The target here is an At2g29880-like C-terminal domain-containing protein from Brassiceae, and the sequence below may be one domain of a longer protein. The binder is an antibody Fv, a heavy variable domain paired with a light one. Everything said below about structure and binding is what a structure prediction model expects; none of it was measured, and real binding may differ.

Target sequence: MIGVSTNFMNLMQQREERHQKEAEEREAEKRKNNVWDAIKEIPDLEQDICYDAVTEIHALKMKDVFLRMTVEERLGWIRRNV

Starting binder: VH: EVQLVQSGPELKKPGASVKVSCKASGYTDTDDPVNWVRQAPGQGLEWMGWILILIGKPTYADDFKGRFVFSLDTSVSTAYLQISSLKAEDTAVYYCERGEEFSNWGQGTLVTVSS VL: DIQVTQSPSSLSASVGDRVTITCITSTDVELYINWYQQKPGKVPKLLISGATTLQPGVPSRFSGSGSGTDFTLTISSLQPEDVATYYCLQDIYLPFTFGQGTKVEIK

Predicted starting complex, target first:
Amino acid sequence: MIGVSTNFMNLMQQREERHQKEAEEREAEKRKNNVWDAIKEIPDLEQDICYDAVTEIHALKMKDVFLRMTVEERLGWIRRNV
Amino acid sequence: EVQLVQSGPELKKPGASVKVSCKASGYTDTDDPVNWVRQAPGQGLEWMGWILILIGKPTYADDFKGRFVFSLDTSVSTAYLQISSLKAEDTAVYYCERGEEFSNWGQGTLVTVSS
Amino acid sequence: DIQVTQSPSSLSASVGDRVTITCITSTDVELYINWYQQKPGKVPKLLISGATTLQPGVPSRFSGSGSGTDFTLTISSLQPEDVATYYCLQDIYLPFTFGQGTKVEIK
Repeated sequence: MIGVSTNFMNLMQQREERHQKEAEEREAEKRKNNVWDAIKEIPDLEQDICYDAVTEIHALKMKDVFLRMTVEERLGWIRRNV
Repeated sequence: EVQLVQSGPELKKPGASVKVSCKASGYTDTDDPVNWVRQAPGQGLEWMGWILILIGKPTYADDFKGRFVFSLDTSVSTAYLQISSLKAEDTAVYYCERGEEFSNWGQGTLVTVSS
Repeated sequence: DIQVTQSPSSLSASVGDRVTITCITSTDVELYINWYQQKPGKVPKLLISGATTLQPGVPSRFSGSGSGTDFTLTISSLQPEDVATYYCLQDIYLPFTFGQGTKVEIK
């Protein structure tokens, strides 16, 4: 939302605040999105498979990559690597 | 910054049990595992396994399946290593470790098992 | 399990000498080798991560190289404070495995 009377300094401050807020939101979203919850979004996985997947994802350092995958990609990765 | 403080040294007889604690102070990422590493006197470092904090799932290296149990009490930010049916060969320093690339170590806990 | 073999098991060198320690893995671990220094009675200290990345506060005389299965830690000019045991660790494939260690002494 852009204010009607915003001068240049107020506009630059608003841009900086939006940048900071977006960075904070990304960090908060990463904390909310964890590997276990991402795996549980995949329907019909056996519990032991889910545990093995969490373990392999951490060992292979795939946490951030896995969280960026779609559910279909996650299932494919698990089928190939777990 | 995370500091790991382990419980003090233990002197035990064969057949007893011991529980080593590892308390984290400061902020910790719940996705980070807690690693346990053994070092027998005059010997090298040996990865025993880890426990994933988020789900409480331990993984043990083959030599540590059985008498060694990892556990957590997240209400006090503490991980535990319990060793049952202690043998003389369990005499070692036991380290907990948290962090990427094994970069953040507790001070170690000497467990001595002697008749 | 991935075997991680360090050589030599021990070495003795003079102050100012170039020292090399090797770490050979039984399977390709890409760049996932870390190097640690442990002085008697102290906890291990990370020196090099990812085969080549020098950690903050570690003197520049330490360097790491290699990829795949063959890795080297180099101390370009050995100093008295470098007397320690050095370990490599592969930290990508379970179970994670340390090399057996290399004890470095001054002549």

Residues are counted straight along each chain, not by an antibody numbering scheme. Binder residues carry H: or L:, and target residues have no prefix. The site is mostly helical. V35, W36, Y51, V54, A59 and L60 give it a greasy and aromatic character, T55 and H58 sit among them, and E56, K61 and K63 add charge. N33 and N34 lie in a loop beside W36.

In the starting model the heavy chain covered much of the greasy part through CDR-H2: H:W50 on H58 and A59, H:L52 on V54, T55 and H58, H:L54 on N34 and W36, H:I55 on W36, Y51 and V54, and H:K57 on Y51. H:D31 in CDR-H1 paired with K63 and hydrogen bonded to H58 through its backbone. On the light chain, L:Y32 and L:D91 met K61, while L:I92, L:Y93, L:L94 and L:F96 in CDR-L3 covered A59, L60 and K61. This was the first reference, and each step below changed one residue of the reference of the moment.

Step 1 was the swap L:L94A in CDR-L3, and it was predicted to impair binding, so the reference stayed put. L:L94 had rested against target A59. The model could not place the alanine with confidence, so its new contacts can't be read. The likely reason is size: alanine has much less greasy surface to offer A59.

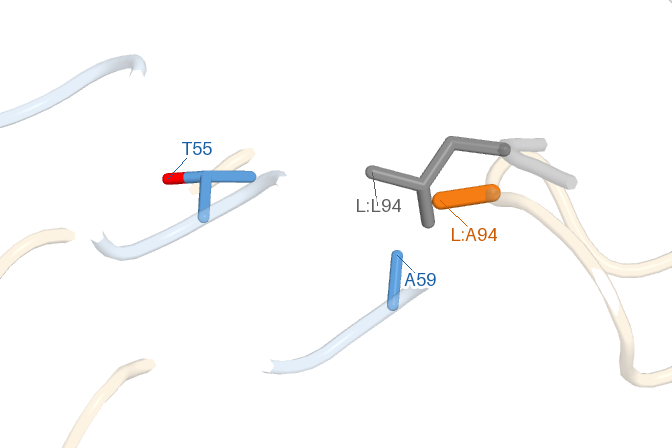
Close-up of L:L94A laid onto the earlier design's pose, with the old side chain in gray, the new one in orange and target residues T55 and A59 in blue. The close-ups each come from a single predicted structure, whose polar contacts are dashed; the text goes by what most predictions agree on, which may be fewer bonds.

In step 2 the swap was H:I55T, in CDR-H2. This too was predicted to impair binding, and it was not kept. The isoleucine had sat against target W36, Y51 and V54, a greasy and largely aromatic patch. The threonine's position was uncertain in the model. Threonine is smaller and brings a hydroxyl, which probably suits those neighbors less well.

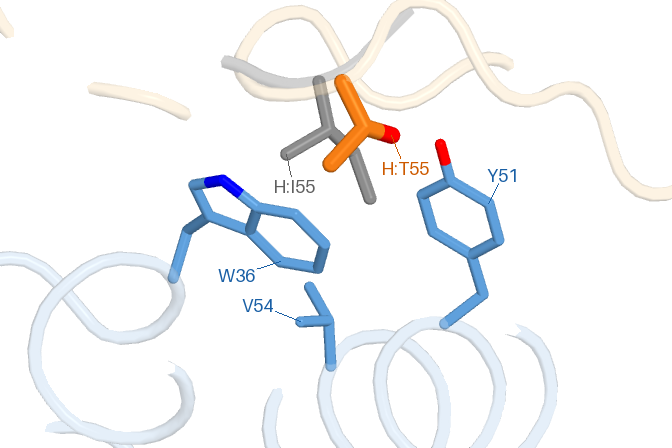
Close-up of H:I55T laid onto the earlier design's pose, with target residues W36, Y51 and V54.

Step 3 turned to the end of CDR-L3 with L:F96L. The model predicted that it would impair binding, and the reference was unchanged. L:F96 had covered target A59 with its ring; the leucine had no reliable placement. Leucine is still greasy, so the loss may come from the missing aromatic ring.

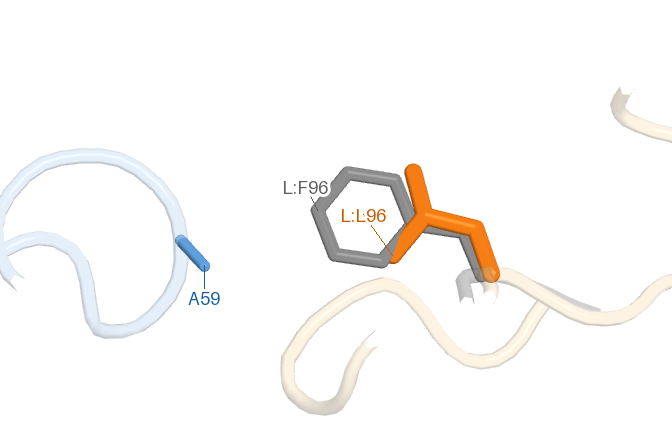
Close-up of L:F96L laid onto the earlier design's pose, with target residue A59.

The swap in step 4 was H:P33A, in CDR-H1. It was predicted to improve binding by a large margin and became the new reference. Neither the proline nor the alanine had a steady contact with the target, so the effect must be indirect. Next door, the side chain of H:D31 now hydrogen bonded to H58 and to the backbone of V35, and its backbone hydrogen bonded to K63 instead of H58. H:I55 lost its contact with V54. Proline restricts the backbone, so removing it may have let the loop settle differently.

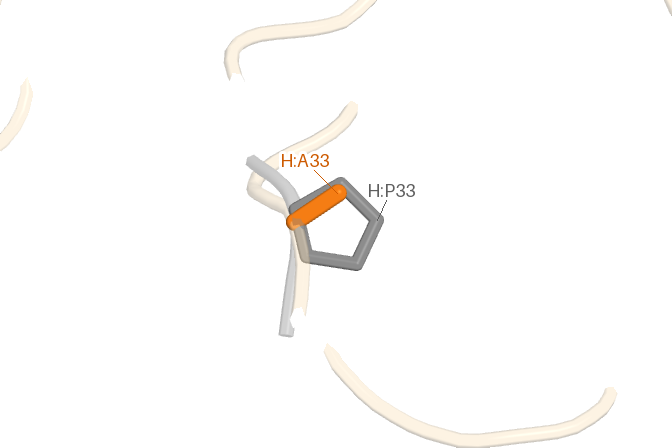
Close-up of H:P33A, where no target residue is close enough to be drawn.

With H:P33A in place, step 5 tried L:I92M in CDR-L3. Binding was predicted to be strongly impaired, and the swap was dropped. The isoleucine had lain against target L60 and K61, while the methionine could not be placed confidently. Both side chains are greasy, so lost hydrophobicity is not an obvious cause; methionine's longer, unbranched shape may simply fit less well.

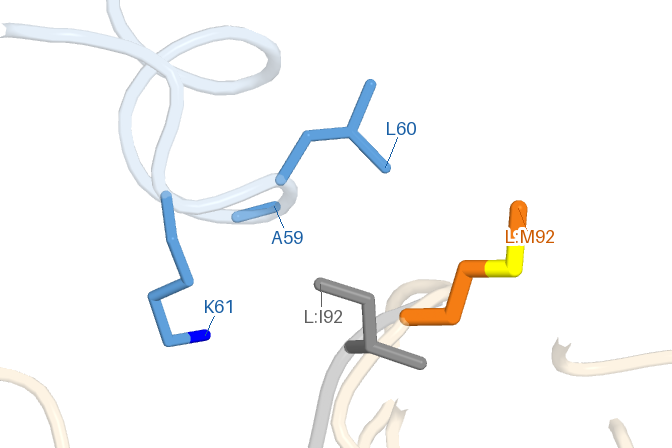
Close-up of L:I92M, with target residues A59, L60 and K61.

Step 6 put a charge into the middle of CDR-H2 with H:L52E. It was predicted to impair binding strongly, leaving the reference as it was. H:L52 had been in contact with target V54 and H58, and the model gave no dependable position for the glutamate. A charged side chain is a poor replacement for a greasy one beside V54, which probably accounts for much of the loss.

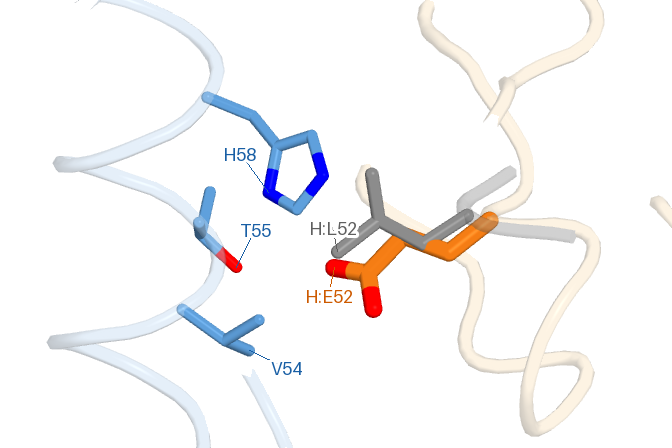
Close-up of H:L52E laid onto the earlier design's pose, with target residues V54, T55 and H58.

Step 7 went back to the last of the CDR-L3 contacts with L:F96Y. Binding was predicted to stay about the same, and the reference was retained. The phenylalanine had covered target A59; the tyrosine's side chain hydrogen bonded to the backbone of A59. Tyrosine keeps the aromatic ring, which may be why nothing was lost, but the added hydrogen bond brought no clear gain.

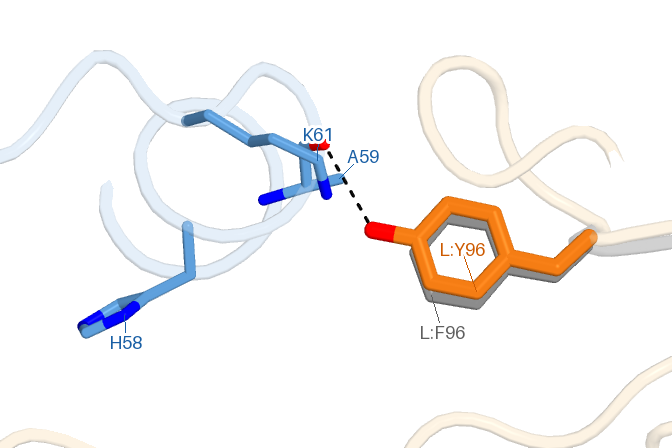
Close-up of L:F96Y, with target residues H58, A59 and K61.

For step 8 the swap was H:L52S. The prediction was again a strongly impaired binder, so it was not carried forward. The leucine's contacts with target V54 and H58 were replaced by a serine that the model could not position with any certainty. Serine is small and polar, so it likely leaves the greasy surface of V54 poorly covered.

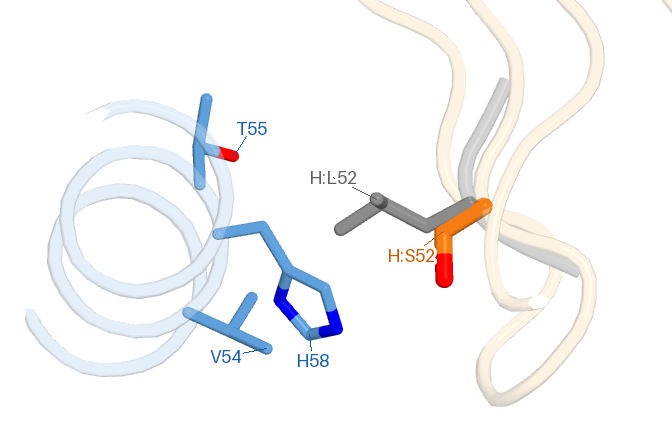
Close-up of H:L52S laid onto the earlier design's pose, with target residues V54, T55 and H58.

Step 9 made a similar change on the light chain, L:F96S. It, too, was predicted to impair binding strongly, and the phenylalanine stayed. The ring had covered target A59, and the serine had no trustworthy placement. Here the swap removed both the ring and most of the greasy bulk, which fits a large loss.

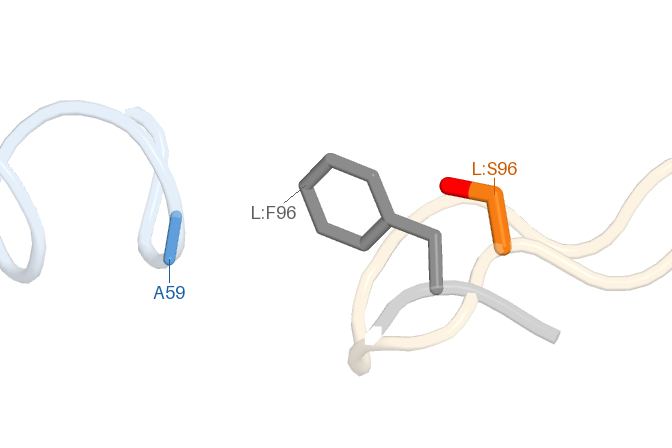
Close-up of L:F96S, with target residue A59.

In step 10, H:D32T altered CDR-H1 right beside H:D31. It was predicted to improve binding and became the new reference, now holding H:P33A+H:D32T. Both the aspartate and the threonine made only slight contact with target H58, so position 32 itself explains little. The visible change was at H:D31, which gained a salt bridge with K63. Removing the neighboring negative charge may have helped that pairing, though the contacts don't prove it.

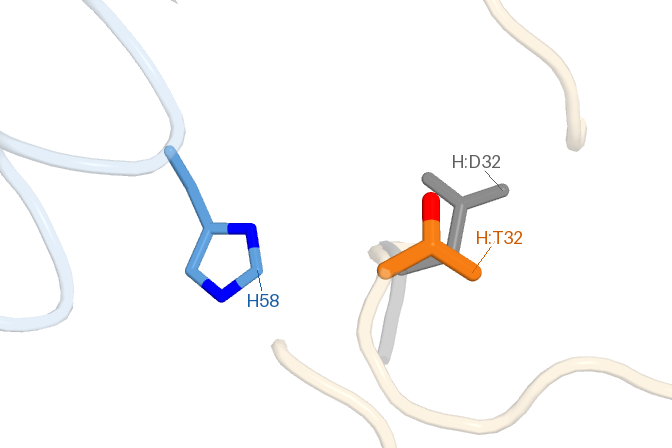
Close-up of H:D32T, with target residue H58.

Step 11 stayed at the same position with H:T32L. Binding was predicted to be strongly impaired, so the threonine was kept. It had only grazed target H58, and the leucine could not be modelled with confidence. With so little target surface to cover here, a bulky greasy side chain probably has nothing to gain.

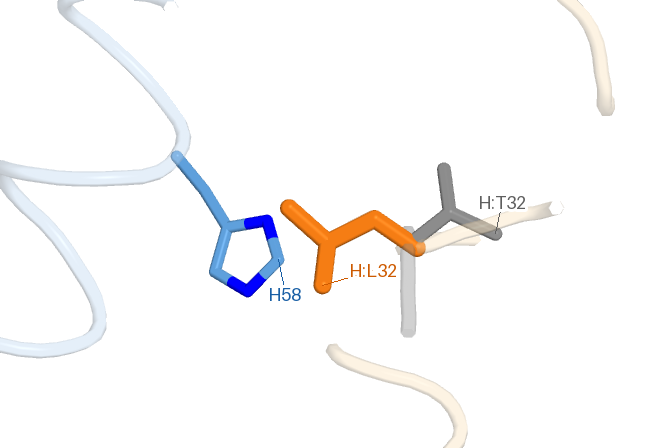
Close-up of H:T32L laid onto the earlier design's pose, with target residue H58.

Step 12 moved to the far end of the CDR-H2 contacts with H:K57Y. The swap was predicted to improve binding, and the reference became H:P33A+H:D32T+H:K57Y. Lysine and tyrosine both lay against target Y51, so the partner did not change. What changed was the chemistry: an aromatic ring is likely a better match for the ring of Y51 than lysine's flexible, charged chain.

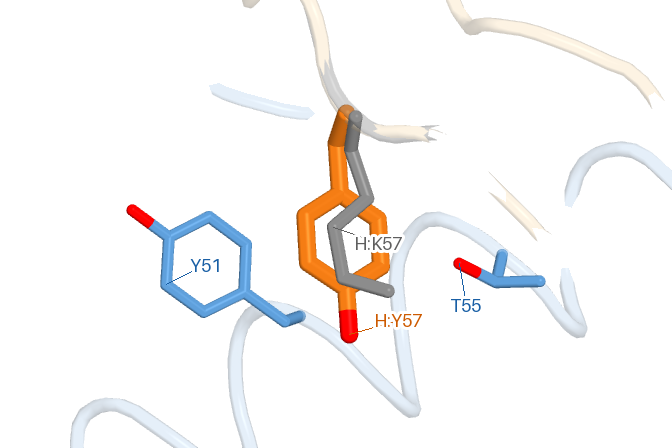
Close-up of H:K57Y, with target residues Y51 and T55.

Step 13 repeated H:L52S, this time on the updated reference. It was once more predicted to impair binding strongly and was left out. As before, the leucine's contacts with target V54 and H58 gave way to a serine with no clear position. The improved surroundings did not make up for the lost greasy side chain.

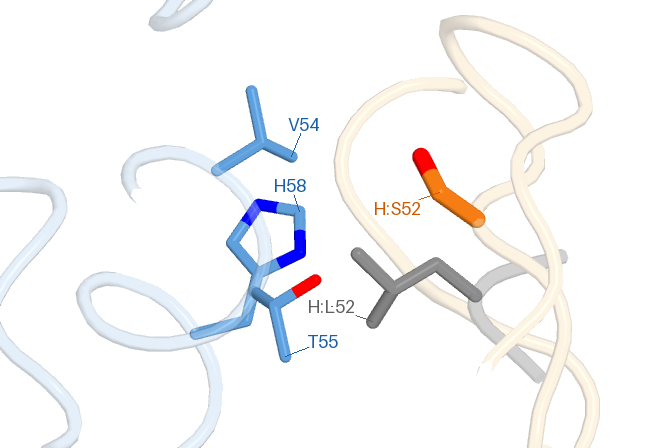
Close-up of H:L52S, with target residues V54, T55 and H58.

Step 14 tested H:I55V. Predicted binding was about the same, and the isoleucine was retained. Both side chains rested on target W36 and Y51. Valine is close to threonine in size but has no hydroxyl, so comparing it with step 2 suggests that greasiness matters more here than isoleucine's extra carbon. The two swaps were made on different references, so that comparison is only suggestive.

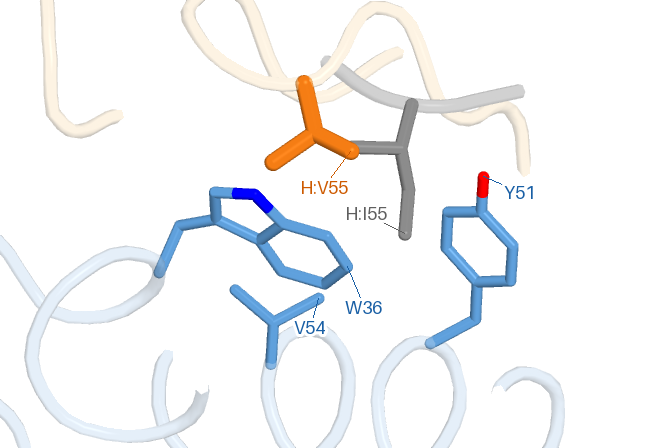
Close-up of H:I55V, with target residues W36, Y51 and V54.

Step 15 brought a negative charge into CDR-L3 with L:Y93D. It was predicted to impair binding, and the reference did not change. The tyrosine had covered target L60, whereas the aspartate came close to E56, which has the same charge. The neighboring L:I92 also lost its contacts with L60 and K61. Repulsion from E56 and the loss of the ring are both plausible causes.

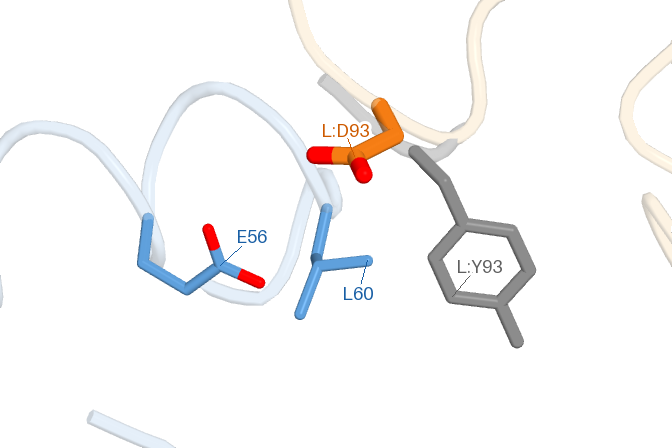
Close-up of L:Y93D, with target residues E56 and L60.

Step 16 shortened that neighbor with L:I92A. The model predicted impaired binding, so the isoleucine remained. Where it had been firmly against target L60 and K61, the alanine made only faint contact with A59, L60 and K61. The salt bridge between L:D91 and K61 disappeared as well. Alanine is probably too small to fill the space.

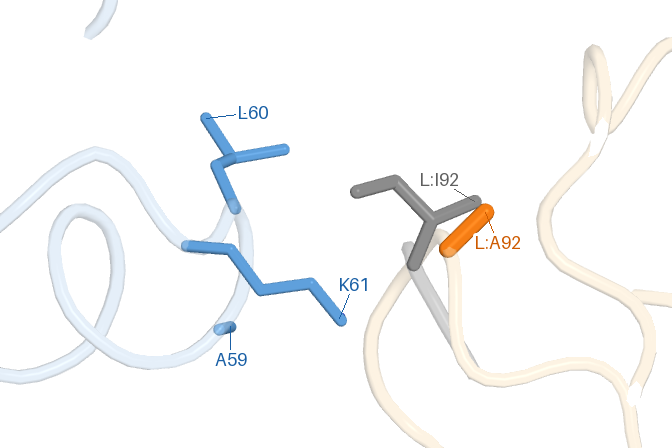
Close-up of L:I92A, with target residues A59, L60 and K61.

In step 17, H:D31T replaced the CDR-H1 aspartate. It was predicted to impair binding and was not adopted. H:D31 had touched N34 and K63, formed a salt bridge with K63, and hydrogen bonded to H58, K63 and the backbone of V35. The threonine kept no steady contact with the target. Threonine has no charge, so it cannot form a salt bridge with K63.

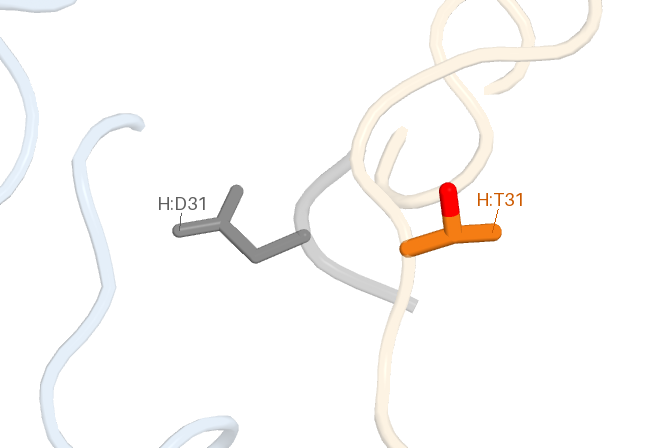
Close-up of H:D31T, with the old binder laid onto the new pose and no target residue close enough to be drawn.

The best design overall was therefore the start with H:P33A+H:D32T+H:K57Y, predicted to bind far better than the starting antibody.

Final binder: VH: EVQLVQSGPELKKPGASVKVSCKASGYTDTDTAVNWVRQAPGQGLEWMGWILILIGYPTYADDFKGRFVFSLDTSVSTAYLQISSLKAEDTAVYYCERGEEFSNWGQGTLVTVSS VL: DIQVTQSPSSLSASVGDRVTITCITSTDVELYINWYQQKPGKVPKLLISGATTLQPGVPSRFSGSGSGTDFTLTISSLQPEDVATYYCLQDIYLPFTFGQGTKVEIK

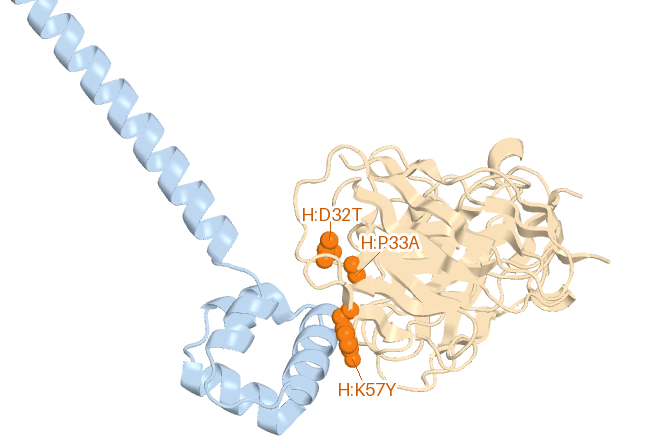
The whole final complex, with the target in pale blue, the binder in pale orange and the side chains that differ from the start as orange spheres.

Taken together, the predictions favor a binder that matches a greasy, aromatic helical surface and answers the lysines beside it with acid. In CDR-H2, position 52 wants a greasy side chain against V54 and H58; serine and glutamate both looked very poor. Position 55 wants a branched, greasy one against W36 and Y51, with valine about as good as isoleucine and threonine worse. Position 57 favors an aromatic ring on Y51.

In CDR-H1, aspartate at 31 is worth keeping for K63, H58 and V35. Its neighbors seem to matter through the loop more than through direct contact: alanine beat proline at 33, and at 32 threonine beat aspartate while leucine looked very poor. The final model also pairs H:D29 with K63, but no step tested that residue.

In CDR-L3, position 96 needs an aromatic ring over A59, with phenylalanine and tyrosine about equal, and position 94 favors leucine over alanine. Position 92 favors isoleucine over both the smaller alanine and the longer methionine. At 93, tyrosine on L60 is the better choice, and an acid near E56 is best avoided. L:D91 pairs with K61 and looks worth keeping, although it was never swapped itself.